# Fitting a nanobody to a helix-turn-helix regulator

How does a protein grip a surface where oily and charged side chains sit side by side? Covering a leucine frees it from water, which is favorable, but covering a glutamate or lysine takes away water that the binder must replace with polar partners. A largely helical site on a helix-turn-helix transcriptional regulator from Acinetobacter poses this problem to a nanobody. All structures and binding outcomes here come from computer prediction, and none has been measured.

The target: MTYKDEFFPLEGTLFLEKCAALIKEERLSRKLRQQDICEMVNISLSTFKRLEQASPKVELGSFIKVLWYLNILDDISKVLPTPNKDIDSQRVRLKKISWEDF

The starting nanobody: QVQLQESGGGLVQAGGSLRLSCAASGRTSGILAMGWFRQAPGKEREFVATVFTITGKTVYADFVKGRFTLSRDNAKNMVYLQMNSLKPEDTAVYYCGALDIRSRSTPAEEYDYWGQGTQVTVSS

Computed backbone of the complex, before any changes:
């Protein structure tokens, strides 16, 4: 649970604005209606409209399916770094505050 | 190609107000954000405010502290910076800028297109 429910980073807003613009551009270049994509990837029209409005509240699976259908997802995936760090533990816990830690 | 034209600068007494305007023309469909930077003599250009095209979300530099308000008119590709409670330290050339869809930058770092700038001078 976060204590800043309305926080959303600037870089996130920029990312979603770019994604919305790319989704709309690719859809129009293929001469597709919003409903045409909705039928292909099984999402509601209201969900798709939120994607083109750069909403941060769209369900992740729906977002991914649209990016996949429009061939945008592969371009994004290619720029992700490969995980390669040595990790000592598969779990991290909050430390208890104690006088030794100060 | 995108052209940006600022207007509305001038001389004003401390505590006064000015409204800057910026008109975008040319190939504006690829603009993701528009906003303002400023540069005082001998200083680096600094971010003032930006507004995103699709969401309309605005972001302000900390020094603004509610004194400036950025708005836009989507139909005219115009942005406006309403500057209230002006201080002598606000004296600078104010540059309008626009971030392109292809940019790798954020609108708090730099823009892809810049206007010529408009002088704002705040006298004590």
């Amino acid at each position: 649970m976060t204590y800043k429910d309305e926080f959303f980073p600037l870089e996130g807003t920029l990312f979603l604005e770019k994604c919305a613009a790319l989704i709309k551009e690719e859809r129009l270049s293929r001469k597709l209606r919003q409903q045409d994509i909705c039928e292909m990837v099984n999402i509601s029209l209201s969900t798709f409209k939120r994607l083109e409005q750069a909403s941060p509240k769209v369900e992740l699976g729906s977002f991914i399916k649209v990016l996949w259908y429009l061939n945008i997802l592969d371009d994004i995936s290619k720029v992700l770094p490969t995980p390669n760090k040595d990790i000592d533990s598969q779990r991290v816990r909050l430390k208890k505050i104690s006088w030794e830690d100060f | 190609q995108v052209q940006l034209q600022e207007s509305g600068g001038g001389l004003v007494q401390a505590g006064g107000s000015l409204r800057l305007s910026c008109a975008a023309s040319g190939r504006t469909s690829g603009i993701l954000a528009m906003g303002w930077f400023r540069q005082a003599p001998g200083k680096e250009r600094e971010f003032v405010a930006t507004v995103f095209t699709i969401t309309g979300k605005t972001v302000y530099a900390d020094f603004v502290k509610g004194r400036f308000t950025l708005s836009r008119d989507n139909a005219k590709n115009m942005v406006y910076l309403q500057m209230n409670s002006l201080k002598p330290e606000d004296t600078a050339v104010y540059y309008c800028g626009a971030l392109d869809i292809r940019s790798r930058s954020t609108p708090a770092e730099e823009y892809d297109y810049w206007g010529q700038g408009t002088q704002v001078t705040v006298s004590s």

Residues are numbered sequentially along each chain, with no antibody numbering scheme. Every swap is in the nanobody, and each variant is compared with the parent, the best design up to that point.

At the start, L32 in the nanobody's CDR1 loop lies against target E17 and K18. In CDR2, F52 covers target L10, T13, L14 and E17, while I54 and T55 hydrogen-bond to E17 and K57 reaches F8 and T13. In CDR3, I101, S103 and T106 meet target A21, K18 and L14, respectively.

## L32I, T55S and I101P

What happens when each of the three loops takes a swap? The variant is predicted to bind worse.

It has no reliable pose, so only the old contacts can guide us. Serine keeps the hydroxyl that T55 offers target E17 but lacks its methyl, isoleucine reshapes the side chain beside E17 and K18, and proline constrains the backbone near A21. Any of these could be responsible.

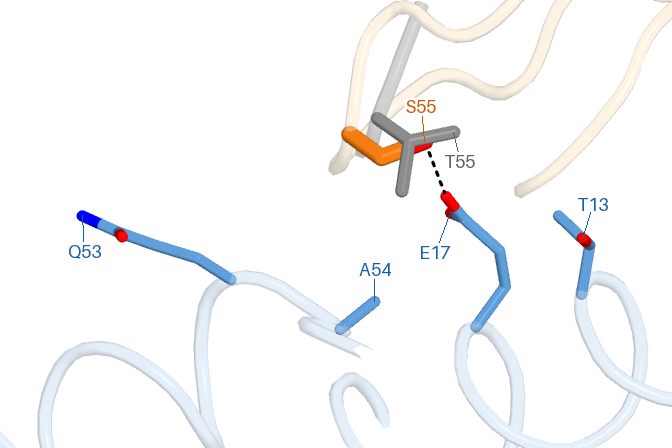
T55S beside target T13, E17, Q53 and A54, with the old side chain gray, the new one orange and target residues blue. Dashes in these pictures mark polar contacts in a single prediction; the discussion ignores those that don't recur across predictions.

## V59M, I101Y and T106Y

Is there room for larger side chains in CDR2 and CDR3? Predicted binding is worse.

In the parent, V59 grazes target L10, I101 rests on A21 and T106 on L14. Crowding by the two tyrosines is plausible, but the new placement is too uncertain to show it.

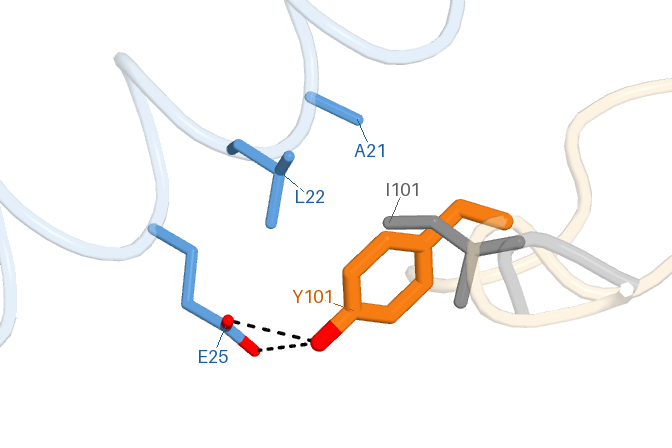
I101Y with target A21, L22 and E25.

## K57S, L99M and T106V

How does the nanobody fare with a shorter residue in CDR2 and two modest changes in CDR3? It is expected to bind worse.

K57 hydrogen-bonds to target T13 and the backbone of F8, a reach that serine probably cannot match. The other swaps alter residues next to target L14. With no dependable pose, their separate effects stay unknown.

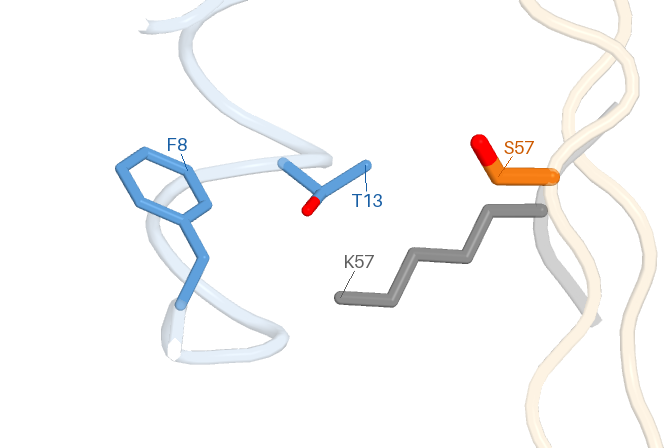
K57S with target F8 and T13.

## T55R, G56N and T106L

What comes of enlarging two CDR2 neighbors and one CDR3 residue? The prediction is worse binding, with no trustworthy pose.

Arginine might seem a natural partner for target E17, but it replaces a short threonine already hydrogen-bonded there. G56 has no steady contact, though glycine can permit turns that other residues resist. Leucine adds bulk near target L14. No single cause stands out.

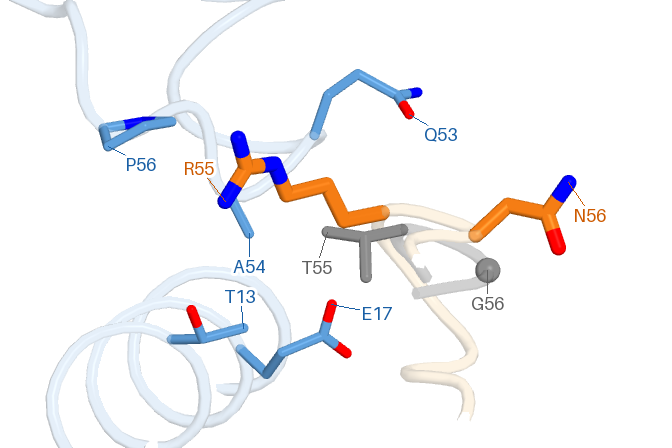
T55R and G56N with target T13, E17, Q53, A54 and P56.

## L32V

Does one carbon fewer in CDR1 matter? This variant is predicted to bind better and becomes the parent.

Leucine lies against target E17 and K18, whereas valine meets L14 and E17, and the nanobody's I101 now reaches K18. The smaller side chain may let the neighboring loops settle more snugly against the helix.

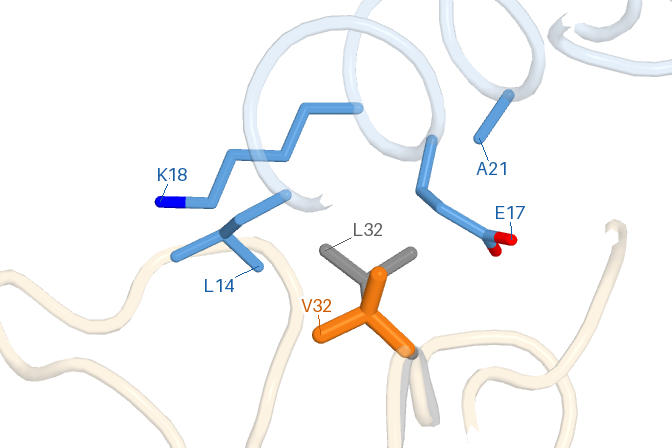
L32V with target L14, E17, K18 and A21.

## K57R and A108V

What about exchanging one basic residue for another in CDR2 while enlarging an alanine in CDR3? Predicted binding is better, and both swaps carry forward.

In the parent carrying V32, K57 only brushes target F8, T13 and P56. Arginine hydrogen-bonds to T13 and the backbones of F8 and P9, plausibly because its broad tip offers several donors to this target loop. V108 makes firm contact with target L10, which alanine only skims, while the nanobody's V59 loses that contact. The gain belongs to the pair.

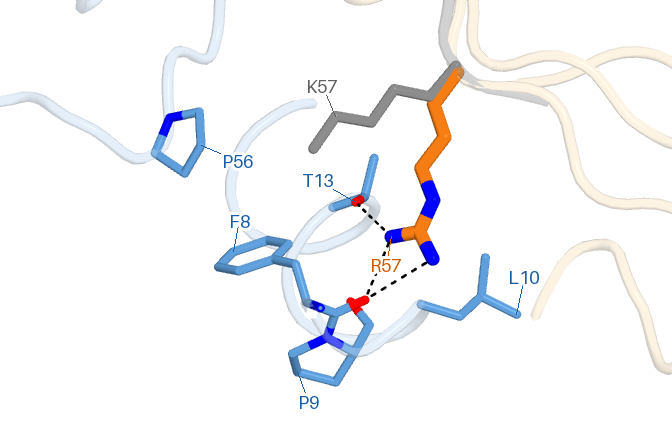
K57R with target F8, P9, L10, T13 and P56.

## I101V

How does a similar trim play out in CDR3? The variant is predicted to bind about the same, so the parent stays.

Valine still rests against target K18, although the backbone hydrogen bond to it disappears and the nanobody's V32 loses touch with L14. Those contacts evidently make little net difference here.

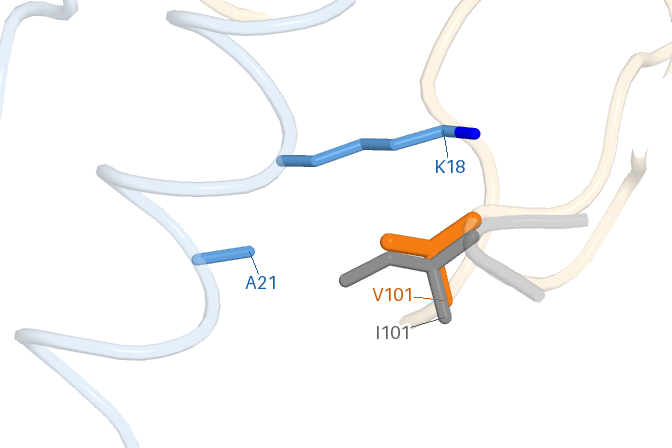
I101V with target K18 and A21.

## T55K

What does a lone lysine swap do in CDR2? This nanobody is predicted to bind far worse.

K55 keeps the backbone hydrogen bond to target E17 and the contact with A54, but threonine's side-chain bond to E17 is gone and no salt bridge replaces it. A short, well-placed hydroxyl appears to serve this glutamate better than a positive charge on a long, flexible chain.

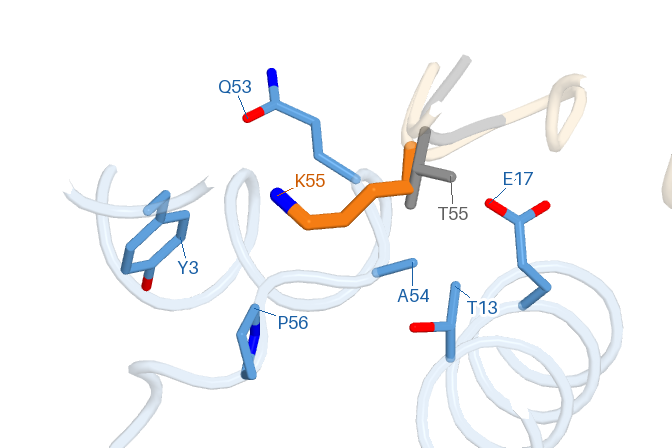
T55K with target Y3, T13, E17, Q53, A54 and P56.

## S103R

Can a CDR3 serine give way to arginine? Binding is predicted to be far worse.

The backbone hydrogen bond to target K18 survives, and the nanobody's T55 even gains contact with E17, so the contacts do not explain the drop. Bulk or positive charge near K18 is a possible cause.

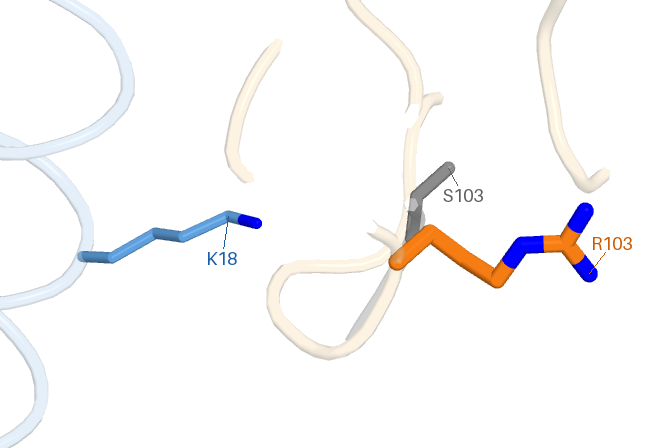
S103R with target K18.

## R57K and S103F

Suppose lysine returns to CDR2 and that same serine becomes aromatic: what then? The variant is expected to bind far worse and has no convincing pose.

It gives up the arginine that bonds to target F8, P9 and T13, and puts a large ring near K18. Both bulky replacements for S103 accompany large losses, hinting that a small residue suits it, though R57K may contribute here.

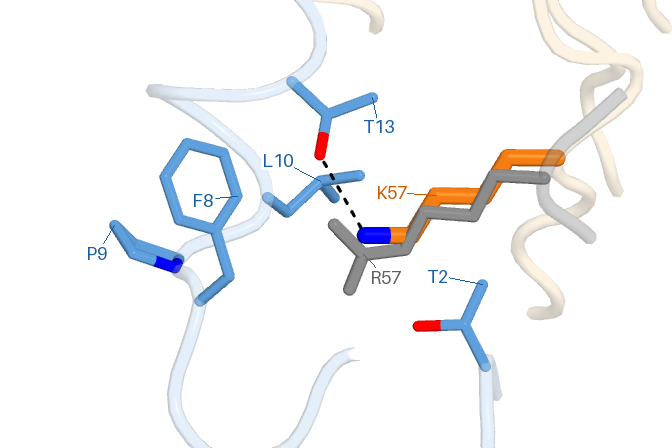
R57K with target T2, F8, P9, L10 and T13.

## F52W

How does a bigger aromatic ring do in CDR2? Predicted binding is far worse.

F52 spans target L10, T13, L14 and E17 at the heart of the site. Tryptophan yields no credible pose, suggesting that this spot suits phenylalanine's compact, nonpolar ring and has little room to spare.

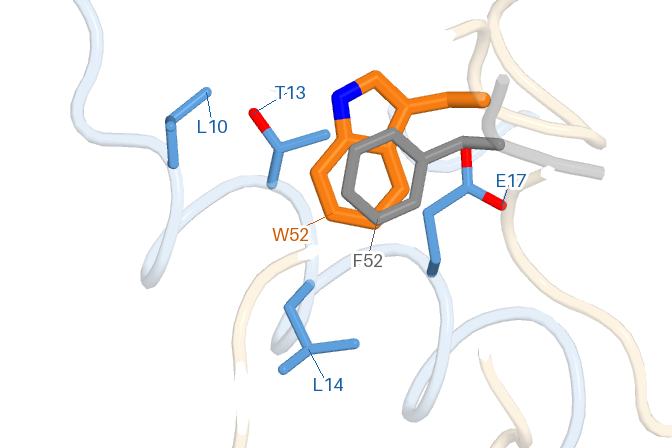
F52W with target L10, T13, L14 and E17.

## T53L, T55E and T106A

What if two threonines in CDR2 and one in CDR3 are replaced? The design is predicted to bind worse.

E55 retains the backbone bond to target E17 but loses the side-chain bond and brings a like charge nearby. L53 only skims E17, as threonine does, and A106 gives up light contact with target L10, E11 and L14. The nanobody's I54 picks up A20. The lost hydroxyl at 55 is a likely contributor, though it is not isolated here.

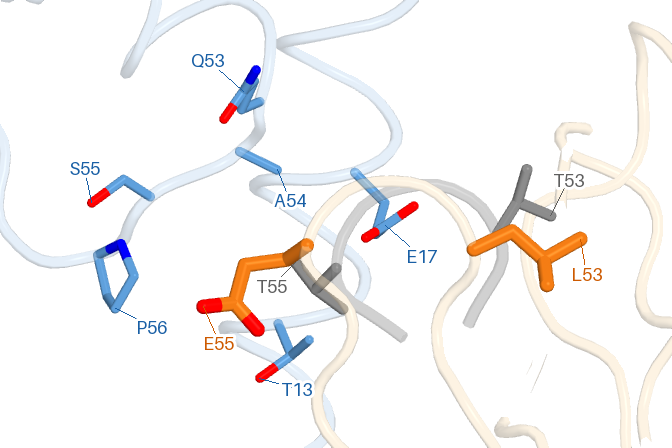
T55E and T53L with target T13, E17, Q53, A54, S55 and P56.

## F52Y, R57K and T106I

Do two conservative CDR2 swaps and an isoleucine in CDR3 change much? The prediction is far worse binding.

No reliable pose emerges. Tyrosine adds a hydroxyl to the ring covering target L10 and L14, lysine replaces the arginine bonded to the F8 and P9 backbone, and isoleucine enlarges a lightly engaged residue. This fits a tight space around F52 without singling it out.

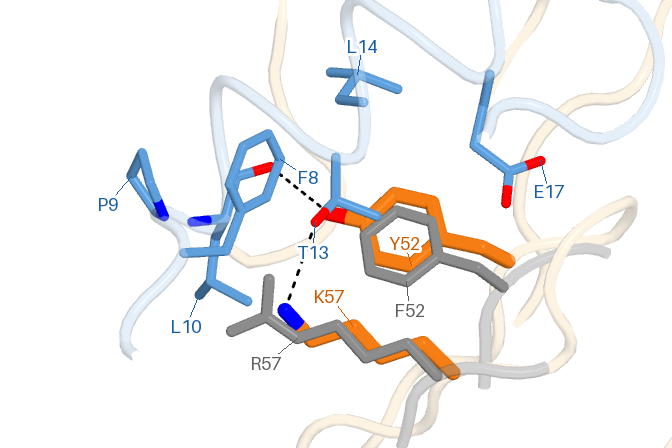
F52Y and R57K with target F8, P9, L10, T13, L14 and E17.

## G30R, I54H and L99Y

What follows when every loop receives a residue with a polar group? The variant is predicted to bind better, and it becomes the parent.

R30 forms a salt bridge with target E25, where glycine has no steady contact. H54 keeps the backbone bond to target E17 and the contact with Q53, adds a side-chain bond to E17, and trades contact with A54 for A20. Y99 lies against target L14 and K18, whereas leucine only grazes L14.

Elsewhere in the nanobody, V32 shifts from target L14 to K18, P107 meets L14 and R57 meets L10. The glutamates gain polar partners and the leucines gain cover, which may explain the shared result.

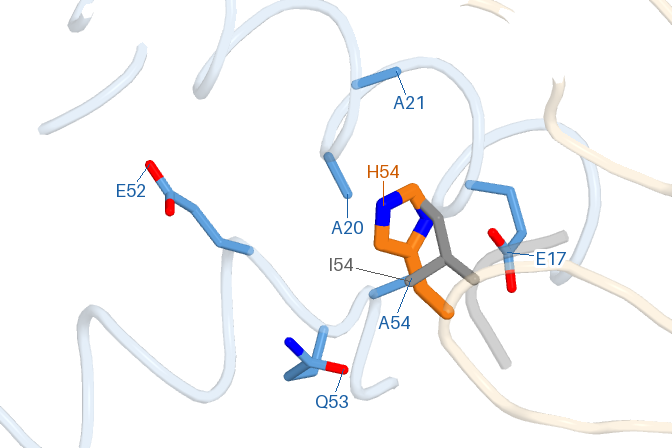
I54H with target E17, A20, A21, E52, Q53 and A54.

## P107Y

Can tyrosine stand in for a CDR3 proline? It is predicted to bind far worse.

Proline sits against target L14, but tyrosine only brushes E11, and the nanobody's F52 loses contact with L10. Proline probably both covers the leucine and holds the loop in a useful shape.

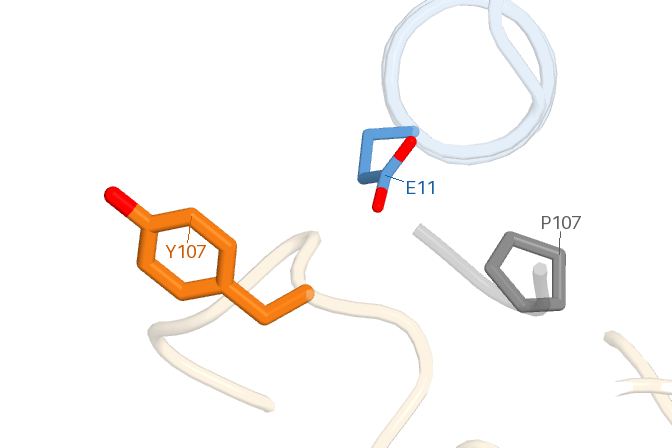
P107Y with target E11, the old binder laid onto the new pose.

## V32L, H54I and Y99L

What happens when three positions revert while R30 stays? Predicted binding is worse.

L32 touches target E17 and K18 just as valine does, but I54 loses the side-chain bond to E17 and the contact with A20, and L99 only skims L14. The nanobody's T55 gains contact with E17, while R57 leaves L10 and I101 leaves K18. R30 also loses its salt bridge to target E25, so that bridge seems to depend on the surrounding fit.

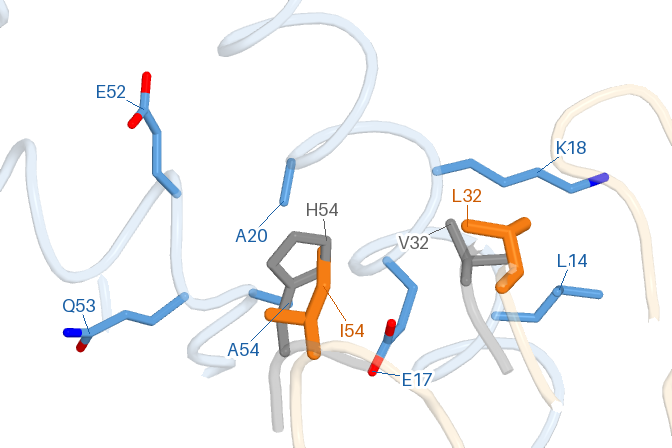
H54I and V32L with target L14, E17, K18, A20, E52, Q53 and A54.

## The resulting design

The best design carries G30R, L32V, I54H, K57R, L99Y and A108V. It is predicted to bind far better than the start, with moderate confidence in the modelled interface.

Its sequence: QVQLQESGGGLVQAGGSLRLSCAASGRTSRIVAMGWFRQAPGKEREFVATVFTHTGRTVYADFVKGRFTLSRDNAKNMVYLQMNSLKPEDTAVYYCGAYDIRSRSTPVEEYDYWGQGTQVTVSS

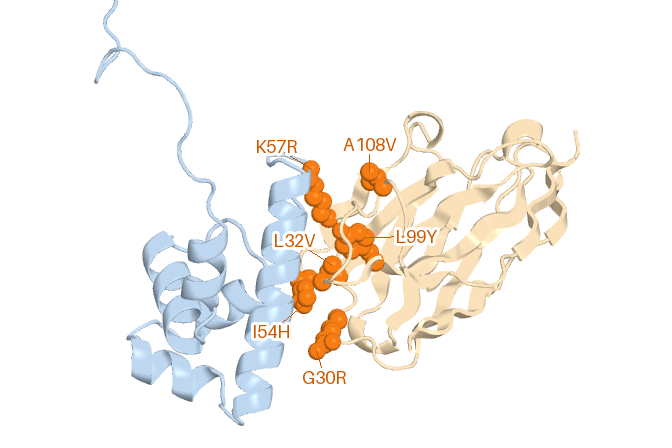
The final complex, with the target pale blue, the binder pale orange and side chains that differ from the start as orange spheres.

## What this target asks of a binder

The predictions favor closely fitted nonpolar cover for target L10 and L14, supplied by the nanobody's F52, P107, V108 and the ring of Y99. Compact V32 and aliphatic I101 lie along target K18, and valine does about as well at 101 in the one parent where it is tried.

Around that core, the predictions favor well-placed polar partners: T55 and H54 for target E17, R57 for T13 and the F8 backbone, and R30 for E25. The support for R30, H54, R57, Y99 and V108 comes from grouped swaps, so their individual worth is less certain.

The predictions disfavor enlarging F52, putting bulk at S103 or exchanging P107 for a large aromatic. They also disfavor replacing T55 with a long charged residue, even one whose charge complements target E17.